Tuning a minibinder against a polyhydroxyalkanoic acid system protein

The target, a polyhydroxyalkanoic acid system protein from Planctomycetia: MMIRWGRCLCCLGEDGRMPEFKTEVAHELGRDQAVDRLKEFVDQVQNQFQGQLDAADGAWAGHVLDFSLEASGVSITGQLIVEETRARVAGKLPLMALPMRGMIERQIAQQLQTALG

The starting design, a 94-residue minibinder: DEFEEAAEEADPEAYRIVEYYFERAQRKMEGKSPEEMIRIAYEAKRELERALERYRRRRRRRRRSRRFIITAMIIFLILLLIARAVQAIKRKNQ

The two are predicted to dock like this:
Amino acid sequence: MMIRWGRCLCCLGEDGRMPEFKTEVAHELGRDQAVDRLKEFVDQVQNQFQGQLDAADGAWAGHVLDFSLEASGVSITGQLIVEETRARVAGKLPLMALPMRGMIERQIAQQLQTALG
Amino acid sequence: DEFEEAAEEADPEAYRIVEYYFERAQRKMEGKSPEEMIRIAYEAKRELERALERYRRRRRRRRRSRRFIITAMIIFLILLLIARAVQAIKRKNQ
Repeated sequence: MMIRWGRCLCCLGEDGRMPEFKTEVAHELGRDQAVDRLKEFVDQVQNQFQGQLDAADGAWAGHVLDFSLEASGVSITGQLIVEETRARVAGKLPLMALPMRGMIERQIAQQLQTALG
Repeated sequence: DEFEEAAEEADPEAYRIVEYYFERAQRKMEGKSPEEMIRIAYEAKRELERALERYRRRRRRRRRSRRFIITAMIIFLILLLIARAVQAIKRKNQ
């Protein structure tokens, strides 16, 4: 007899199956200055995406950026979280992108280091 | 099952191909103007597409490999455009 969750059917959503990526970099700017710096870079990235992707959205709530990118049925979502001594990115990838997760994490880290350095 | 399909598509050689063309594109973009960088990124996308298509034909994979190629191409382009944007701002501030 099932006593707790029964069958694990509550985990059937597509989001529960999407691979995650995450990375972080250290910085010495302090949170507010790092946020200001990253807003400039995020604006430029969004400008680069104009006309190249079906959608590229980002919304800042304090020191957290929620972002969403979409092109040709490929969807990438996540957050950039800016803290006093580090910036962290965590997000979700399509299942077909699993082989590229390590490359994605390394490249995001490199770009964050460049932007915050 | 989507997760099991993605695990079956996980292939170290395909990953190495994507990584090779990404590093190649980054080297070509060094010292270039933003306009040249976008042209290099799209040329690199085409080179990668051809390489992955040759790889797919050797493996005789059909629909699953095509979805992988499309996904890889989009992510590849996204990462190159991010790199271009960051470099453009750093150059502007010098």

The site is largely helical and hydrophobic. The binder's fourth helix runs from target Met96, Met100 and Ile104, past strand residues Leu69 and Val74, to Phe49 and Phe41. Its second helix meets target Met103, Arg106 and Gln107.

Every structure and binding outcome here is computed, not measured. Each round mutates the best design so far, called the template.

Round 1. Here's the takeaway for Phe22Met: predicted binding deteriorates sharply. In the template, this second-helix ring rests on target Met103 and Gln107. Flexible methionine may be a poor substitute for its flat surface, but the variant cannot be placed reliably, so its contacts are unknown.

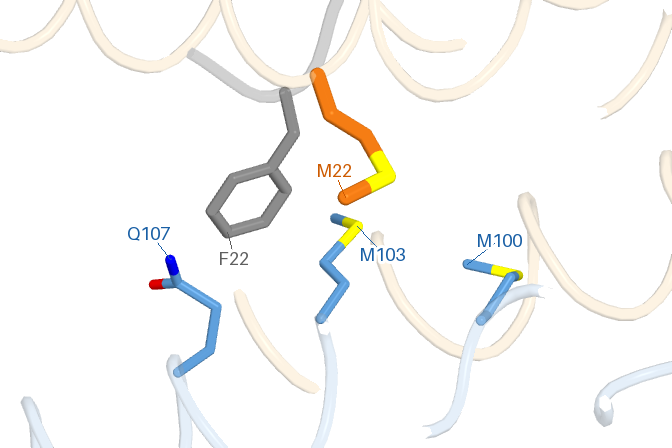
Phe22Met overlaid on the template's pose near target Met100, Met103 and Gln107, with the old side chain gray, the new one orange and target residues blue. Throughout, dashed lines are the polar contacts of just the one model drawn; the text goes by what most predictions agree on, which may be fewer bonds.

Round 2. Val18Gln/Ala88Asn is classed as strongly affinity-reducing in the prediction. Binder Val18 lies against target Met103, while Ala88 only grazes target Gln44. No trustworthy pose emerges. A polar amide may suit the methionine surface badly, though either mutation could be responsible.

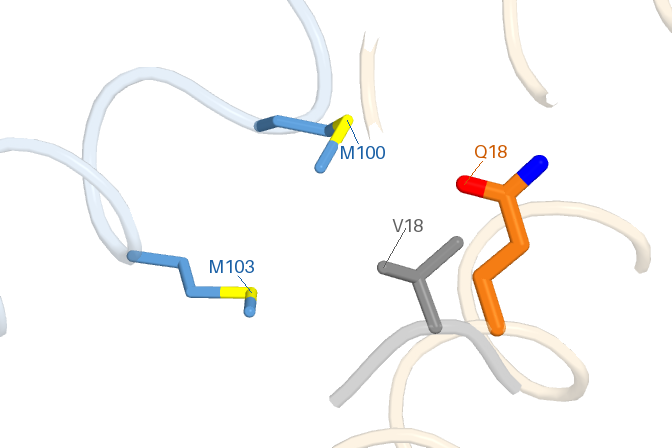
Val18Gln overlaid on the template's pose, with target Met100 and Met103.

Round 3. The model suggests that Leu79Asn/Ala85Met leaves affinity far lower than before. Binder Leu79 covers target Ile104 and Gln107, and Ala85 fits against target Gln44, Val45 and Gln48. The variant finds no convincing placement, perhaps because asparagine removes hydrophobic surface or methionine crowds a small space.

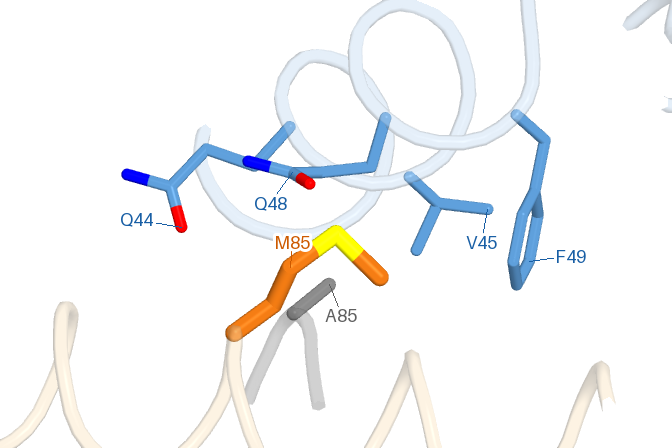
Ala85Met beside target Gln44, Val45, Gln48 and Phe49.

Round 4. In the presence of Ile74Ala/Ile89Leu, modelled binding appears enhanced. The smaller Ala74 keeps target Ala71 and Val74 but releases Ser72. Leu89 keeps target Glu40 and Phe41 and trades Gln44 for Ala115. Binder Ile75, Ile78 and Ile82 also gain contacts, suggesting that the fourth helix settles more snugly. This variant becomes the template.

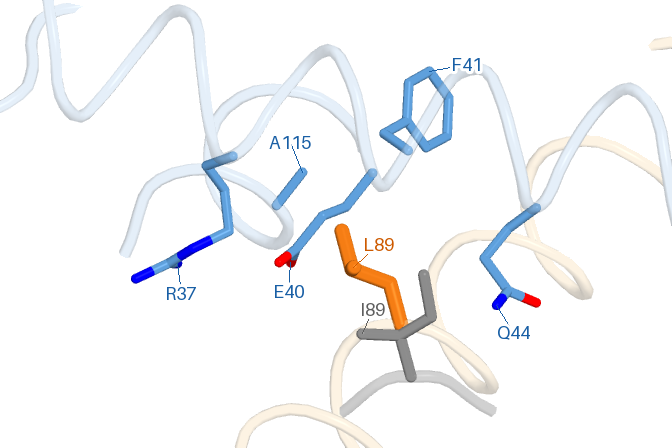
Ile89Leu among target Arg37, Glu40, Phe41, Gln44 and Ala115.

Round 5. The predicted effect of Tyr15Met/Phe68Ile on binding is neutral. Met15 stays against target Met100 and Met103 but loses tyrosine's hydrogen bonds to Arg106 and the Met103 backbone. Ile68 gives up target Pro99 and only brushes Met96, while binder Ala72 gains target Met100. The changes may offset one another, and the template stays.

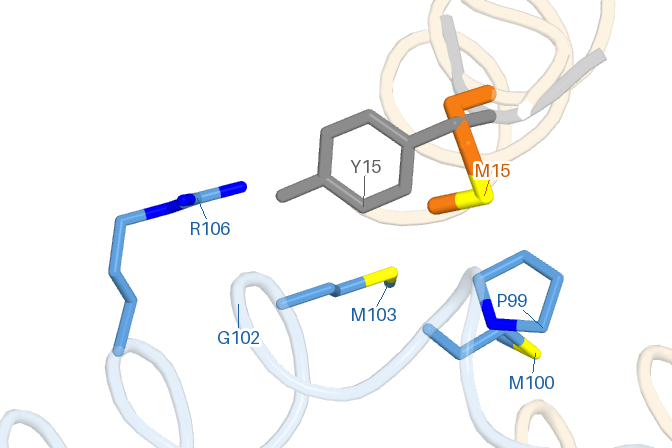
Tyr15Met with target Pro99, Met100, Met103 and Arg106.

Round 6. In the Ile38Val variant, the binder's computed hold on the target is weaker. This third-helix isoleucine leans on target Gln52, which valine, one carbon smaller, scarcely reaches. Binder Tyr15 also loses its hydrogen bond to target Arg106. Round 5 loses that bond at no net cost, so the shorter reach seems the likelier cause.

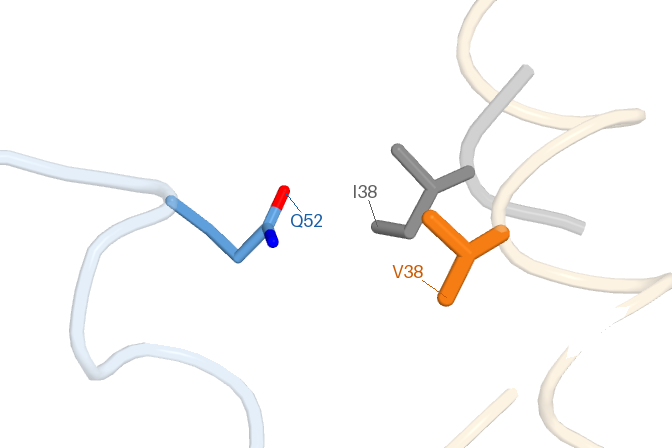
Ile38Val next to target Gln52.

Round 7. The takeaway for Val18Trp/Thr71Tyr/Lys90Gln is that predicted binding deteriorates greatly. Trp18 adds target Met100 to its Met103 contact, Tyr71 swaps target Ala97 for Pro94, and Gln90 keeps target Thr114. The larger rings may fit awkwardly, but the contacts do not explain so large a loss.

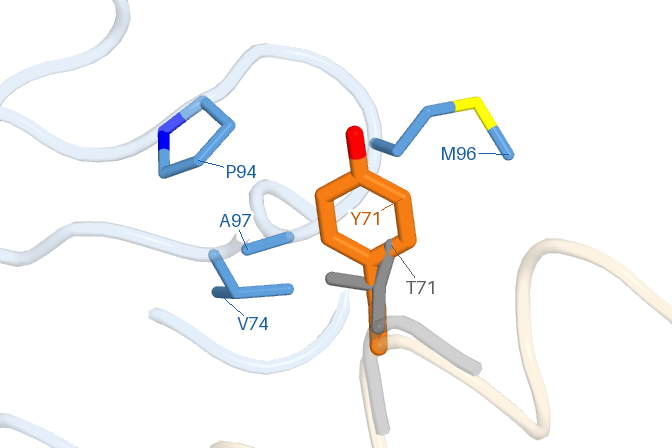
Thr71Tyr with target Val74, Pro94, Met96 and Ala97.

Round 8. The prediction classifies Phe22Arg/Leu81Val/Asn93Gly as severely affinity-reducing. The mutations replace the ring on target Met103 with a charged chain, shorten the leucine on target Phe49 and Leu53, and remove an asparagine that hydrogen-bonds to target Glu40. Any of these could matter, and there is no dependable pose to inspect.

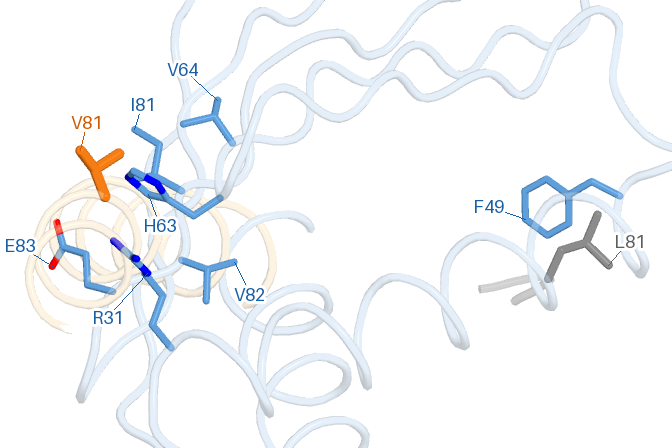
Leu81Val overlaid on the template's pose, with target residues including Phe49, His63 and Val64.

Round 9. The model puts the affinity of Ile78Leu/Leu79Tyr far below the template's. Binder Ile78 sits on the target's strands at Ala71 and Ile76, while Leu79 faces target Ile104 and Gln107. Altered branching or a bulky phenol could spoil this central fit, though the variant's placement is too uncertain to tell.

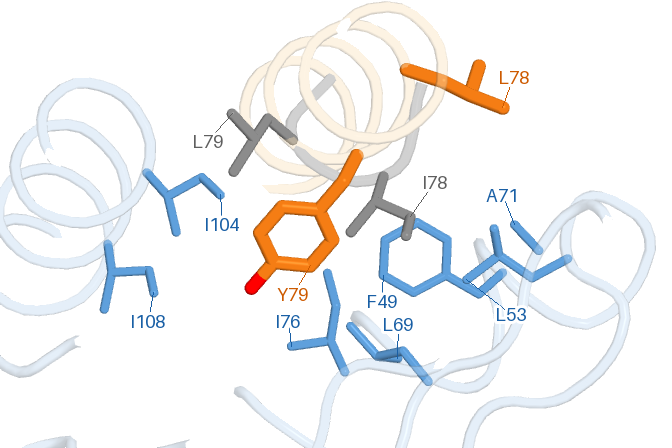
Ile78Leu/Leu79Tyr amid target Phe49, Leu53, Leu69, Ala71, Ile76, Ile104 and Ile108.

Round 10. With Ile75Lys/Arg84Tyr present, modelled binding appears greatly diminished. Binder Ile75 nestles among target Val74, Ala97, Met100 and Ile104, and Arg84 hydrogen-bonds to target Gln48. No reliable pose results. Burying lysine's charge in that hydrophobic pocket is a plausible cause, although it is not tested alone.

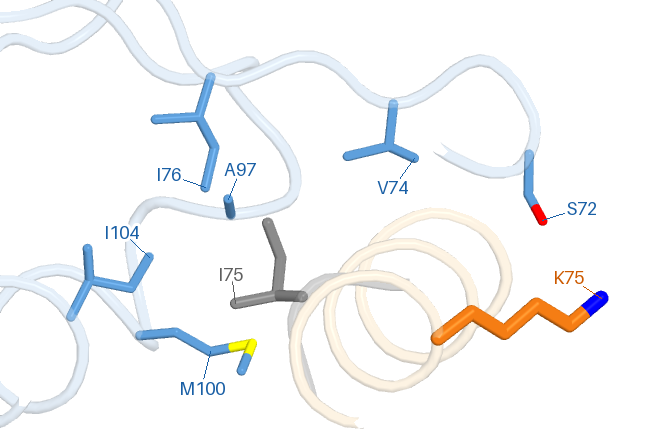
Ile75Lys overlaid on the template's pose, with target Val74, Ala97, Met100 and Ile104.

Round 11. The expected effect of Ile75Leu/Leu89Thr on binding is detrimental. Leu75 stays in the pocket but exchanges target Ile104 for Ile76. Thr89 loses target Ala115 and only skims Glu40, Phe41 and Gln44. Threonine may be too short and polar here, though the shift at position 75 could contribute.

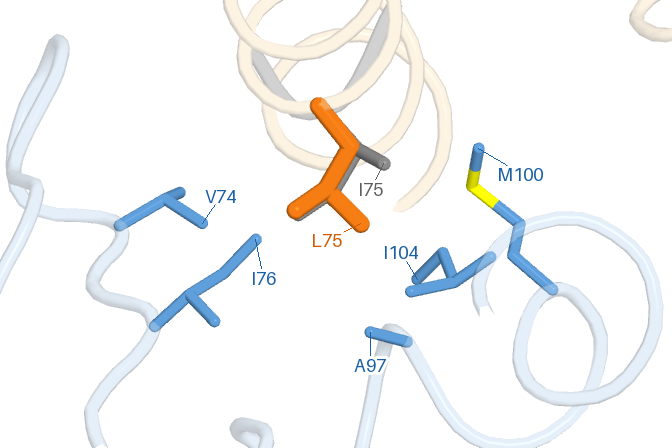
Ile75Leu among target Val74, Ile76, Ala97, Met100 and Ile104.

Round 12. In the Phe22Trp/Arg64His/Arg67Lys variant, the binder's hold is predicted to be weaker. Trp22 keeps target Met103 and Gln107 and adds a hydrogen bond to the latter. Binder positions 64 and 67 remain at the fringe of target Met96. However, binder Tyr15 loses target Met103 and binder Ile75 loses target Val74, which may outweigh the new bond.

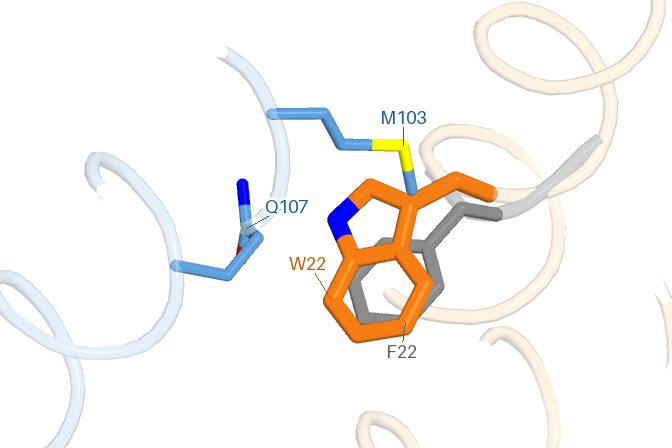
Phe22Trp beside target Met103 and Gln107.

Round 13. Here's the takeaway for Thr71Val/Ile82Leu: predicted binding improves. Val71 keeps target Val74, Met96 and Ala97, offering these nonpolar neighbors a methyl in place of a hydroxyl. At binder position 82, contacts move from target Phe41 and Gln111 to Val45, Phe49 and Leu69. Either change could improve the hydrophobic match, and both enter the template.

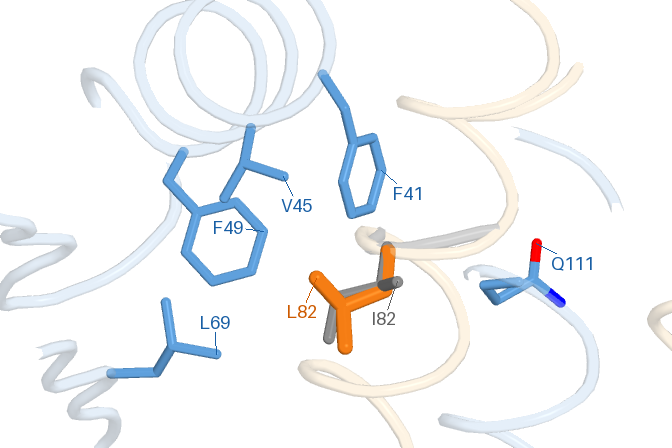
Ile82Leu with target Phe41, Val45, Phe49, Leu69 and Gln111.

Round 14. Arg84Ala is classed as affinity-enhancing by the model. Arginine's packing and hydrogen bond with target Gln48 disappear, and alanine meets target Phe49. On the binder's third helix, Pro34 gains both of those residues and Ile38 gains Phe49, although binder Leu82 loses target Val45 and Phe49. Removing the long side chain seems to let the third helix approach. The mutation is kept.

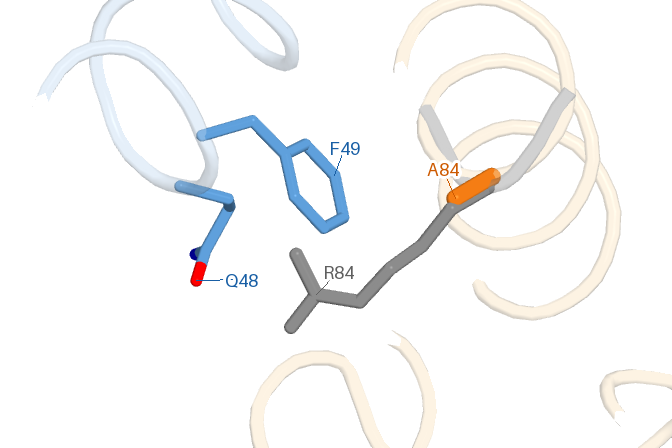
Arg84Ala beside target Gln48 and Phe49.

Round 15. The model suggests that Tyr15Met/Tyr42Met/Val86Ala leaves affinity higher than before. Met15 gives up tyrosine's hydrogen bonds and lies on target Met100 and Met103. Met42 loses the hydrogen bond to target Gln52, and Ala86 retains target Phe41, Gln111 and Thr114. Binder Leu82 regains target Val45, while Lys90 loses both a hydrogen bond to the target's Gly117 backbone and a close approach to Arg37. Better packing or less repulsion between positive charges may help, but no mutation is isolated. All three carry forward.

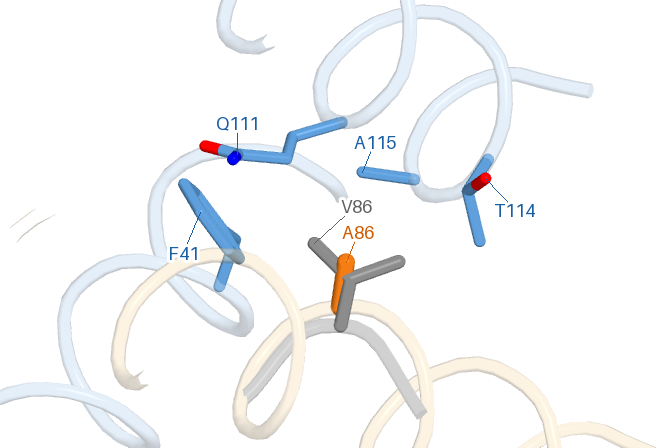
Val86Ala with target Phe41, Gln111, Thr114 and Ala115.

Round 16. In the presence of Asp1Ser/Leu81Ala, computed binding appears essentially unaffected. Binder position 1 has no lasting target contact either way. Ala81 keeps target Phe49 but releases Gln52 and Leu53. Third-helix contacts rearrange, including a new backbone hydrogen bond from binder Pro34 to target Gln48, which may compensate. The template stays.

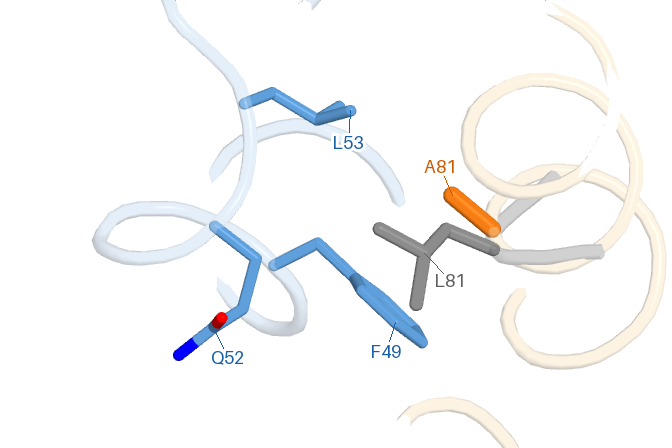
Leu81Ala beside target Phe49, Gln52 and Leu53.

The best design comes from round 15 and is predicted to bind far better than the start. It carries Tyr15Met/Tyr42Met/Thr71Val/Ile74Ala/Ile82Leu/Arg84Ala/Val86Ala/Ile89Leu.

Its sequence: DEFEEAAEEADPEAMRIVEYYFERAQRKMEGKSPEEMIRIAMEAKRELERALERYRRRRRRRRRSRRFIIVAMAIFLILLLLAAAAQALKRKNQ

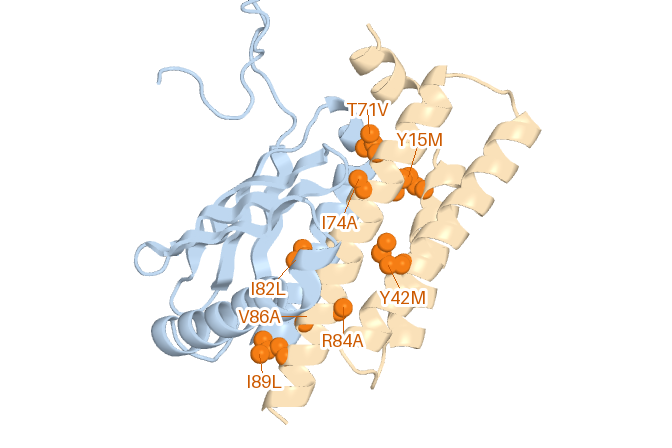
The final complex, with the target pale blue, the binder pale orange and side chains that differ from the start as orange spheres.

The predictions favor a binder whose fourth helix presents a continuous aliphatic face. Val71 and Ile75 cover the patch around target Val74 and Ala97, Ile78 meets the strands, and Leu79 lies on target Ile104. Leu82 and Leu89 both engage target Phe41. Alanines at binder positions 74, 84, 85 and 86 appear to leave room for close approach, with the cleanest evidence at 84.

The neighboring helices add hydrophobic support: Met15, Val18 and Phe22 gather on target Met103, and Ile38 reaches target Phe49 and Gln52. Binder Glu19, never mutated here, forms a salt bridge with target Arg106.

The predictions disfavor replacing Phe22 with methionine or shortening Ile38. Combined mutations also warn, less certainly, against polar or charged side chains at binder positions 18, 22, 75, 79 and 89, and large rings at 18, 71 and 79. Overall, they favor well-fitted nonpolar contact over preserving every hydrogen bond.